Client: My target is a putative ester cyclase from Cyanophyceae. The site spans a face of its beta sheet and the neighboring loops and helices, and I have an 85-residue helical minibinder for it.

Target sequence: MNNPGNKQIVMRFYEAFNDRNLDKLDRVLQSGWMIHPQLPGQGSALQKYKPIAAAFLAAFPDLQFKIEGTIAEDDTVAVRATIVGTQRGKWLGVAPTGQRIQIVAHDFHRIEAGQIAESWHLEDWLLGMQQMKATI

Starting binder: DEELRAYLEEYRDTLERDIAWLRRRKDGEAPPMIKPKLRKLRAVEAALERDDTDLMLLMAAAQGNADFDDISEEAIDAILRRYRR

Predicted complex (target, then binder):
Amino acid sequence: MNNPGNKQIVMRFYEAFNDRNLDKLDRVLQSGWMIHPQLPGQGSALQKYKPIAAAFLAAFPDLQFKIEGTIAEDDTVAVRATIVGTQRGKWLGVAPTGQRIQIVAHDFHRIEAGQIAESWHLEDWLLGMQQMKATI
Amino acid sequence: DEELRAYLEEYRDTLERDIAWLRRRKDGEAPPMIKPKLRKLRAVEAALERDDTDLMLLMAAAQGNADFDDISEEAIDAILRRYRR
């Protein structure tokens, strides 16, 4: 069963990043939200994710998710996005270089009761590391 | 180590599940999502088969797992040079 409302719910996840307002995630994600790959440590996935997301926004102050395509079927939304930004802070062990990144993100989100219940993030950070480490 | 391998095996399984779901779709957005996932799947499979600890560590760190993000910039450079051959 296609559910076009599920696409709108998922778009709000990326709007939180594009608006640089991660507090919006509190309404988009279920309290029991699960993220894959799993984040280490204690506490909810959202509690563990928010500091990582904040560091991401700080490392790339002009960060944008550009949504290139979506597929919604049943309770699942698949997203193809491009992440763009300029590196101004340390990210994934790489000191800031001022290089621009442009990488693909392919995410899956499972929707339950109008919120995202579960997400799978696959981002091309091997390419991102190559871009960040490239000589200007 | 066993934790790093287990993490990469979960990542492989996720890629396989995603690809299978996408292949069942009759949506023009499916092919551009499938191709990069297949490329990544092949790289993860190769790392697991070779038991290439440095490459597995880089892949885990690139996915944002803090347990495996203690890789040095020198090691990153060395691994990336191997990828450019």
């Amino acid at each position: 069963m296609n559910n076009p409302g599920n696409k709108q719910i998922v778009m709000r996840f990326y709007e939180a990043f594009n608006d640089r307002n991660l507090d919006k995630l509190d309404r988009v994600l279920q309290s029991g939200w699960m993220i894959h790959p799993q984040l280490p440590g204690q506490g909810s996935a959202l509690q563990k994710y928010k500091p990582i997301a904040a560091a991401f926004l700080a490392a790339f102050p002009d960060l944008q998710f550009k949504i290139e395509g979506t597929i919604a079927e049943d309770d699942t939304v698949a997203v193809r996005a491009t992440i763009v930004g300029t590196q101004r802070g340390k990210w994934l062990g790489v000191a800031p270089t001022g290089q621009r990144i442009q990488i693909v993100a392919h995410d899956f989100h499972r929707i339950e009761a109008g919120q995202i219940a579960e997400s799978w993030h696959l981002e091309d950070w091997l390419l991102g590391m190559q871009q960040m480490k490239a000589t200007i | 180590d066993e934790e790093l391998r287990a993490y990469l095996e979960e990542y492989r399984d996720t890629l396989e599940r995603d690809i299978a779901w996408l292949r069942r779709r009759k949506d023009g957005e499916a092919p551009p999502m499938i191709k990069p996932k297949l490329r990544k799947l092949r790289a993860v499979e190769a790392a697991l088969e070779r038991d290439d600890t440095d490459l597995m560590l880089l892949m885990a760190a690139a996915q944002g797992n803090a347990d495996f993000d203690d890789i040095s910039e020198e090691a990153i450079d060395a691994i990336l040079r191997r990828y450019r051959r």

Consultant: The structures here are computed, and so is every change in binding, which reflects how a model rates each variant's interface rather than any measurement. At the start, binder helices 1 and 2 lie across the sheet, around target Phe108 and Leu122, while helices 3 and 4 meet the target helix bearing Leu126 and Met129.

Client: What happens on mutating threonine 14 to aspartate, in binder helix 1?

Consultant: That is a predicted gain, and the variant becomes the current lead. Both side chains rest against target Trp120, while binder Tyr11 and Leu15 lose their packing on target Leu122. A carboxylate may suit the indole's polar edge, but these contacts do not really explain the improvement.

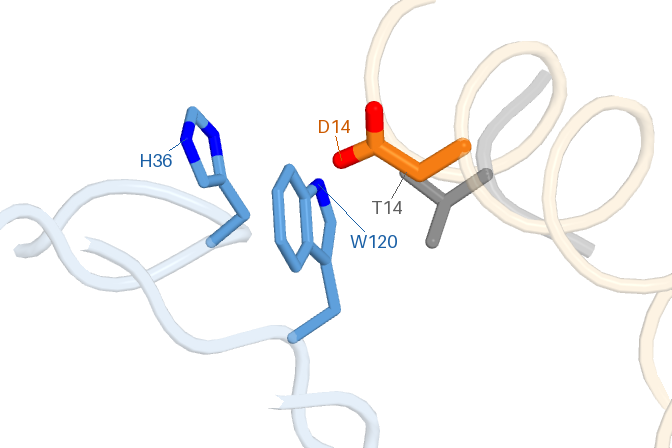
Threonine 14 to aspartate beside target His36 and Trp120, with the old side chain gray, the new one orange and target residues blue. Each close-up shows one of several predicted models, with close polar atoms joined by dashes; some don't hold up in repeat predictions, and the text doesn't count them.

Client: And lysine 40 to tyrosine, in helix 2?

Consultant: It ranks far better and is carried forward. Lysine simply leaned on target Leu122. Tyrosine keeps that contact, adds target Asp124 and Leu126, and hydrogen bonds to Asp124 and the backbone of Trp125 and Leu126. Its rigid ring probably covers nonpolar surface while holding the hydroxyl among polar partners. Binder Asp14 also gains a hydrogen bond to target Trp120.

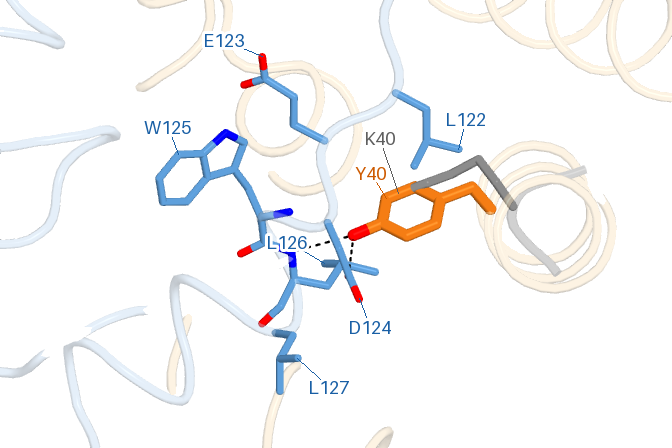
Lysine 40 to tyrosine, with the target stretch from Leu122 to Leu127.

Client: How does alanine 62 to proline fare, in helix 3?

Consultant: It is predicted to be deleterious, so alanine stays. Alanine touches target Trp125 and Leu126, whereas proline trades Leu126 for Leu92. Proline lacks the backbone NH that a helix uses for hydrogen bonding, so it may distort this segment.

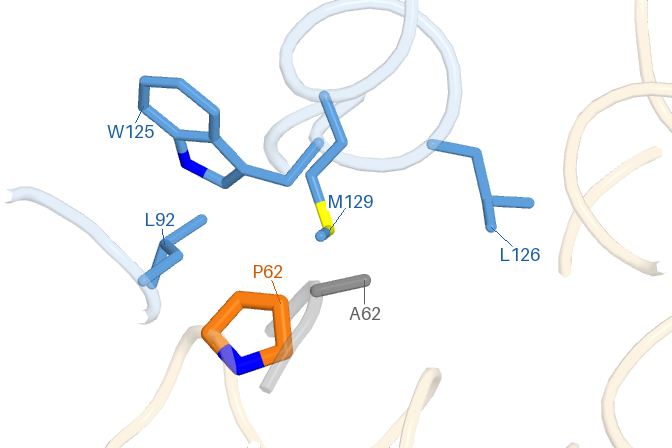
Alanine 62 to proline among target Leu92, Trp125, Leu126 and Met129.

Client: In the same helix, what about leucine 58 to threonine with alanine 62 to arginine?

Consultant: The pair gives a large predicted loss. Leucine lay against target Leu126 and Met129, but threonine only grazes Met129. Arginine keeps alanine's partners and adds Met129, placing a bulky, charged group beside hydrophobic residues. Either mutation could be responsible.

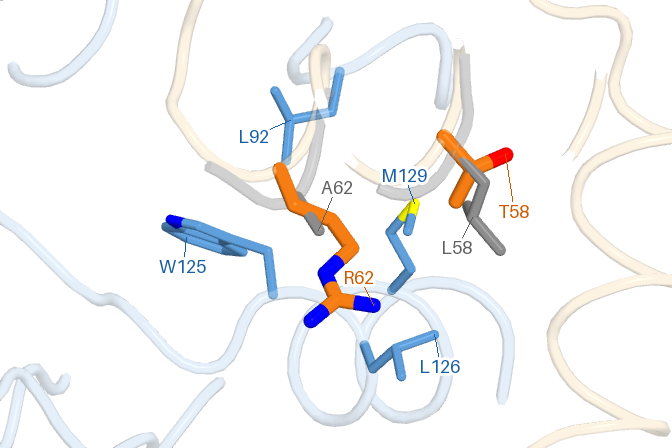
Leucine 58 to threonine and alanine 62 to arginine, near target Trp125, Leu126 and Met129.

Client: Back in helix 1, leucine 15 to glycine?

Consultant: This variant ranks far worse. Leucine only brushes target Leu122 and glycine has no stable contact, so direct packing hardly accounts for it. Glycine favors flexibility and may loosen the helix or the binder's core. Consistent with that, binder Glu10 and Lys37 lose hydrogen bonds to the target backbone.

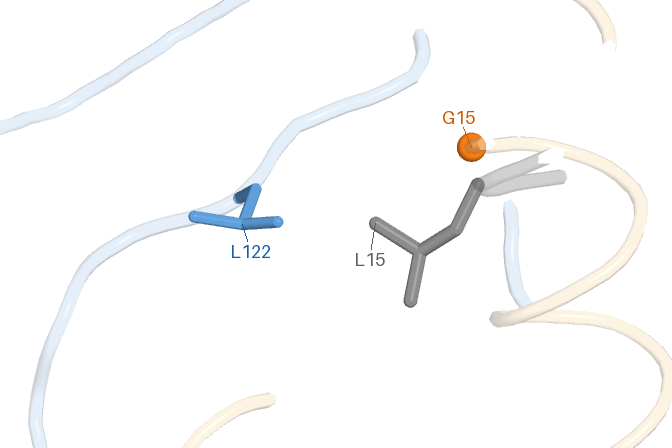
Leucine 15 to glycine, shown with target Leu122.

Client: What does aspartate 14 to isoleucine do?

Consultant: It is predicted to destabilize the complex. Isoleucine touches more of the target, reaching His36 and Pro37 as well as Trp120, but cannot form aspartate's hydrogen bond to Trp120. Since aspartate also outranks threonine, this position seems to prefer a carboxylate to a beta-branched side chain.

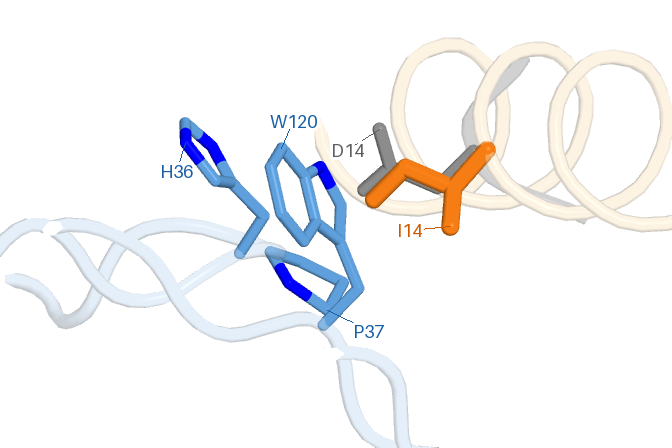
Aspartate 14 to isoleucine next to target His36, Pro37 and Trp120.

Client: And alanine 62 to lysine, in helix 3?

Consultant: That is predicted to be strongly deleterious. Lysine retains target Trp125, but both this position and binder Met59 lose touch with target Leu126. Taken with the proline and arginine variants, it suggests that a small, helix-friendly residue fits best here.

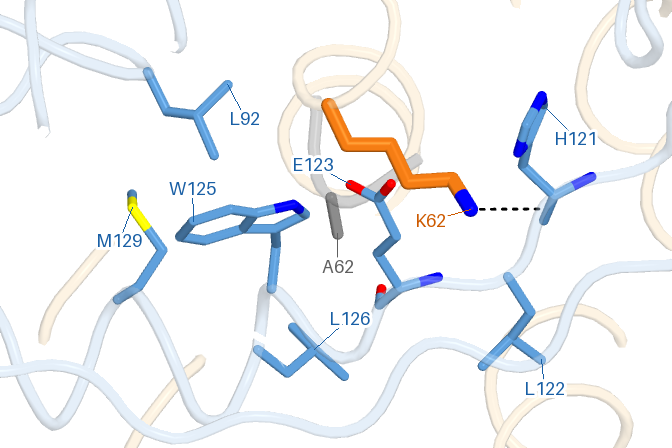
Alanine 62 to lysine, with target residues including Leu92, Trp125 and Leu126.

Client: Suppose we combine lysine 37 to glutamate, in helix 2, with phenylalanine 68 to glutamine, in the loop after helix 3?

Consultant: Together they are predicted to stabilize the complex, and both join the current lead. Lysine hydrogen bonded to the backbone of target His106; glutamate bonds to its side chain and still rests on Phe108 and Leu122. Phenylalanine had no lasting target contact, whereas glutamine meets target Trp91 and Leu92 and bonds to the Leu92 backbone. Either new polar pairing could help, and their effects cannot be separated.

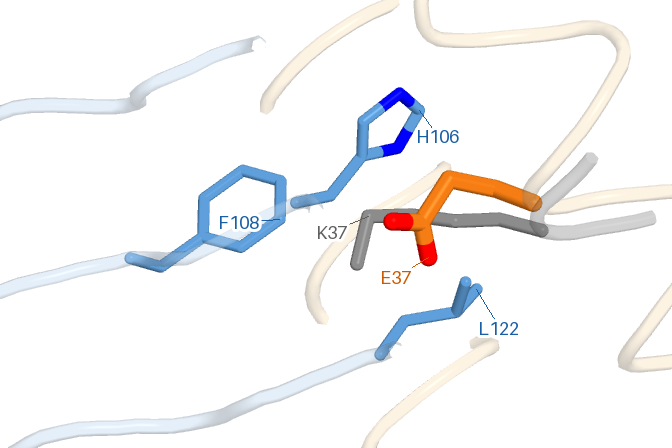
Lysine 37 to glutamate against target His106, Phe108 and Leu122.

Client: What about leucine 22 to tryptophan, in helix 1, with tyrosine 40 to alanine, in helix 2?

Consultant: The predicted loss is large. Tryptophan extends from target Phe108 to Ala78, Arg80 and His106, but alanine gives up all of tyrosine's hydrogen bonds and scarcely reaches target Leu122. Given tyrosine's earlier effect alone, its removal is the likely cause, though tryptophan's bulk may contribute.

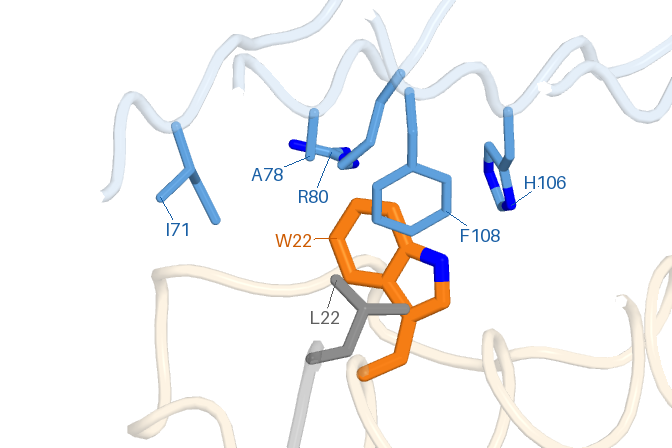
Leucine 22 to tryptophan near target Ala78, Arg80, His106 and Phe108.

Client: And asparagine 65 to valine, in the loop after helix 3?

Consultant: It is predicted to be neutral, so the current lead stands. A hydrogen bond to the backbone of target Gln38 gives way to nonpolar contact with Pro37, perhaps an even exchange.

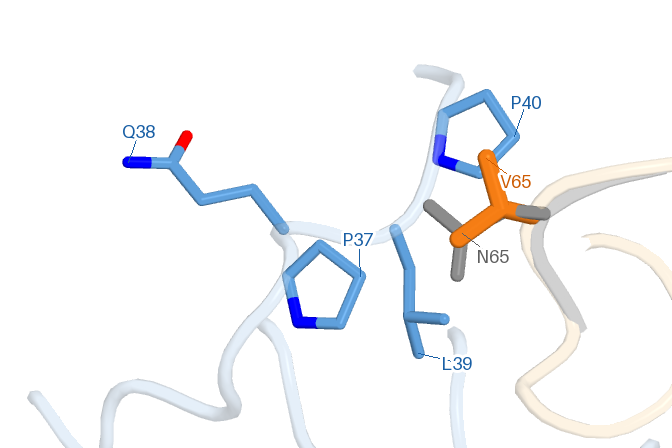
Asparagine 65 to valine along the target loop from Pro37 to Pro40.

Client: How about isoleucine 76 to valine, in helix 4, plus arginine 84 to glycine, near the C terminus?

Consultant: The ranking hardly moves, and neither is kept. Valine is one carbon smaller yet preserves the contacts with target Gly93, Val94, Met129 and Lys133. Binder position 84 only skims target Gln130 with either residue.

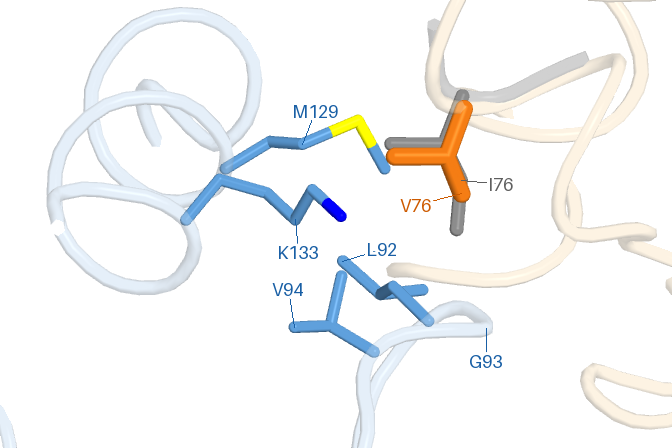
Isoleucine 76 to valine among target Gly93, Val94, Met129 and Lys133.

Client: What comes of arginine 25 to glutamine, in the loop after helix 1, with proline 36 to leucine, in helix 2?

Consultant: There is no clear predicted change, and the current lead remains. Glutamine replaces a salt bridge to target Glu73 with a hydrogen bond. Leucine reaches beyond target His106 to Val104, Leu122 and Asp124. The effects may both be small, or they may cancel.

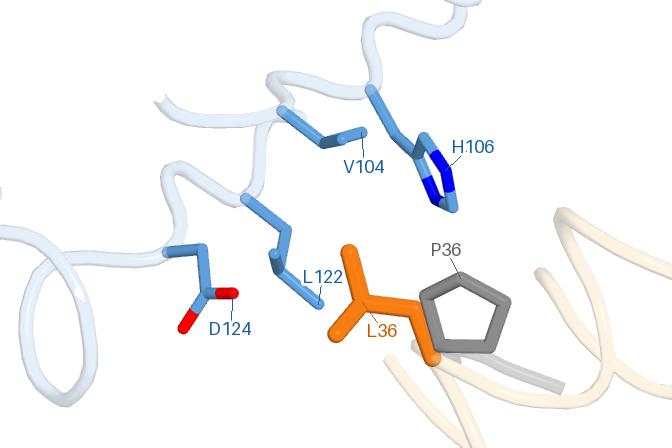
Proline 36 to leucine, with target Val104, His106, Leu122 and Asp124.

Client: And alanine 30 to glutamate, in the loop before helix 2, with isoleucine 76 to alanine, in helix 4?

Consultant: That variant ranks worse. Binder position 30 loses only a glancing contact with target Ile71. Binder Ala76 holds on to target Met129 but no longer reaches Gly93, Val94 or Lys133. As valine kept these contacts, alanine is plausibly too small, although the glutamate could also matter.

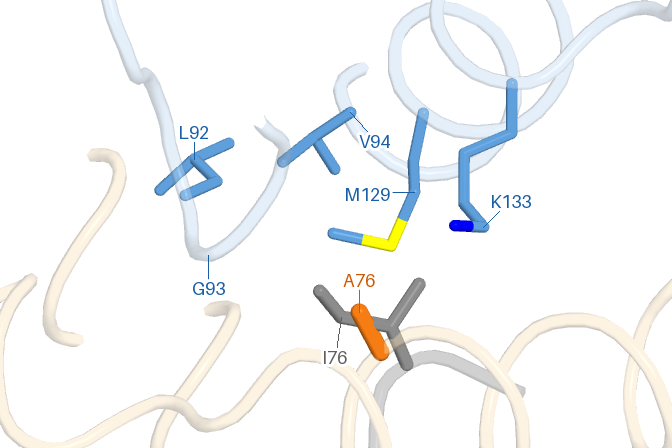
Isoleucine 76 to alanine beside target Gly93, Val94, Met129 and Lys133.

Client: What about leucine 58 to isoleucine, in helix 3?

Consultant: The prediction is neutral, and leucine is retained. Isoleucine drops target Leu92 but stays against Met129. That hydrophobic contact, which faded in the threonine variant, may be the more useful one.

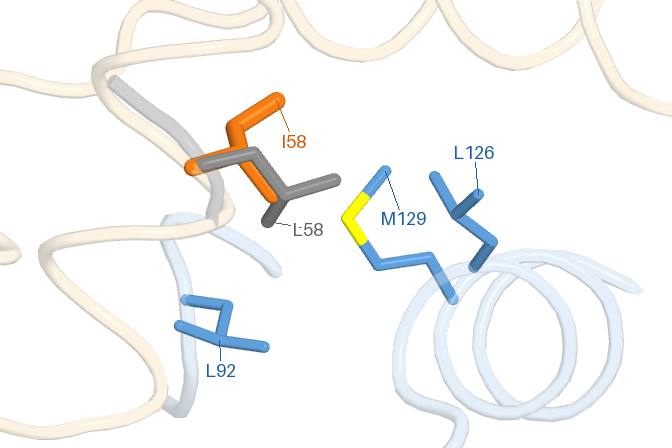
Leucine 58 to isoleucine near target Leu92, Leu126 and Met129.

Client: Suppose proline 36 to leucine is paired with aspartate 27 to serine, in the loop after helix 1?

Consultant: It ranks level with the current lead and is not adopted. Serine touches target Ile71 as aspartate did. Leucine adds target Val104 and Leu122, but binder Pro32 and Met33 again lose contact with target Arg80 and Val79, respectively. The extra packing may simply displace packing nearby.

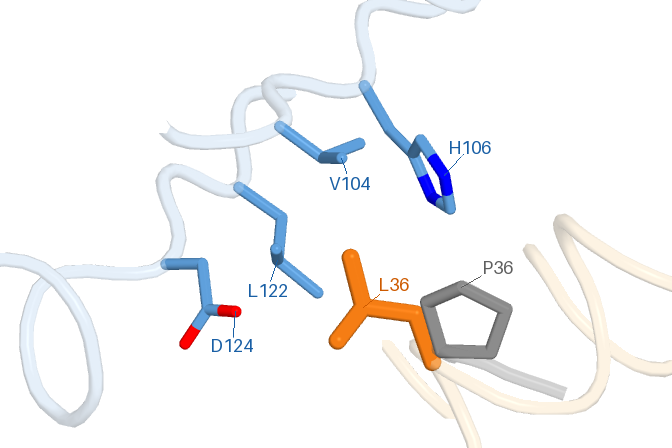
Proline 36 to leucine alongside target Val104, His106, Leu122 and Asp124.

Client: In helix 1, how do tyrosine 7 to glutamate and glutamate 10 to arginine fare together?

Consultant: They bring a predicted loss. Both original residues sit against target Pro37. Glutamate at position 7 makes only faint contact with target Pro37 and Gln38, and arginine finds no consistent partner. Aromatic rings stack well on proline, so uncovering it may be the cost, but neither mutation is assessed alone.

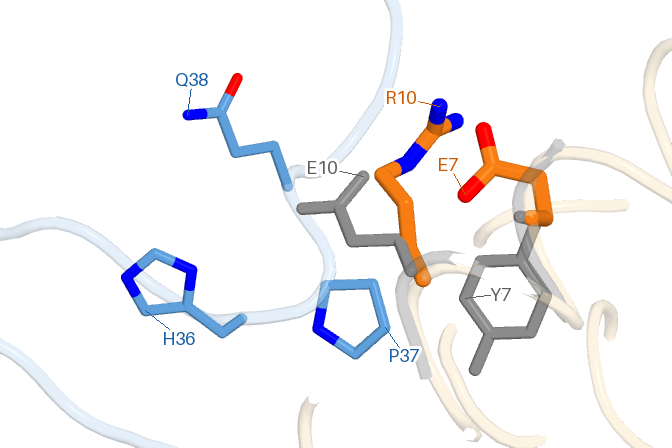
Tyrosine 7 to glutamate and glutamate 10 to arginine, by target His36, Pro37 and Gln38.

Client: And proline 32 to glutamate, early in helix 2?

Consultant: It is predicted to make little difference and is left out. Both residues lie against target Arg80, and no salt bridge appears despite the opposite charges.

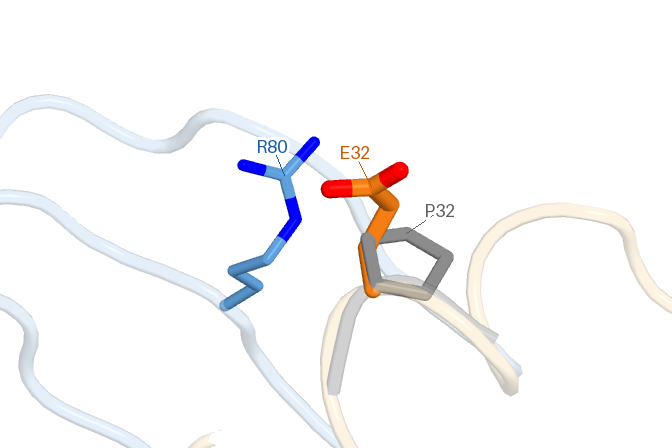
Proline 32 to glutamate next to target Arg80.

Client: Which design comes out best overall?

Consultant: The one carrying threonine 14 to aspartate, lysine 37 to glutamate, lysine 40 to tyrosine and phenylalanine 68 to glutamine. It ranks far better than the start, and its interface is predicted with confidence.

Final binder: DEELRAYLEEYRDDLERDIAWLRRRKDGEAPPMIKPELRYLRAVEAALERDDTDLMLLMAAAQGNADQDDISEEAIDAILRRYRR

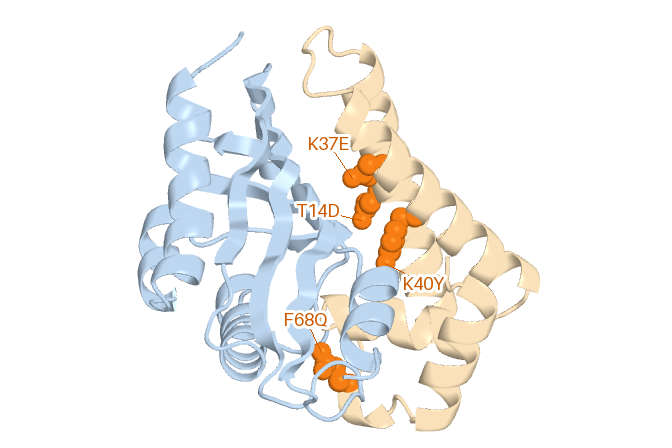
The final complex, with the target pale blue, the binder pale orange and side chains that differ from the start as orange spheres.

Client: So what does this target want from a binder?

Consultant: Most clearly, the predictions favor tyrosine at binder position 40, combining ring packing with hydrogen bonds around target Asp124 to Leu126. They also favor aspartate at 14 beside target Trp120 and, as a pair, glutamate at 37 and glutamine at 68, bonding to target His106 and the Leu92 backbone.

Around these, they favor a small alanine at binder position 62, aliphatic side chains at 58 and 76 large enough to cover the patch around target Met129, leucine at 15, and binder Tyr7 and Glu10 over target Pro37. Binder positions 25, 27, 32, 36, 65 and 84 appear to tolerate the mutations tried, and added contacts alone do not ensure a predicted gain. The predictions argue against glycine at 15, proline or long cationic residues at 62, and combinations that cut 40 or 76 down to alanine.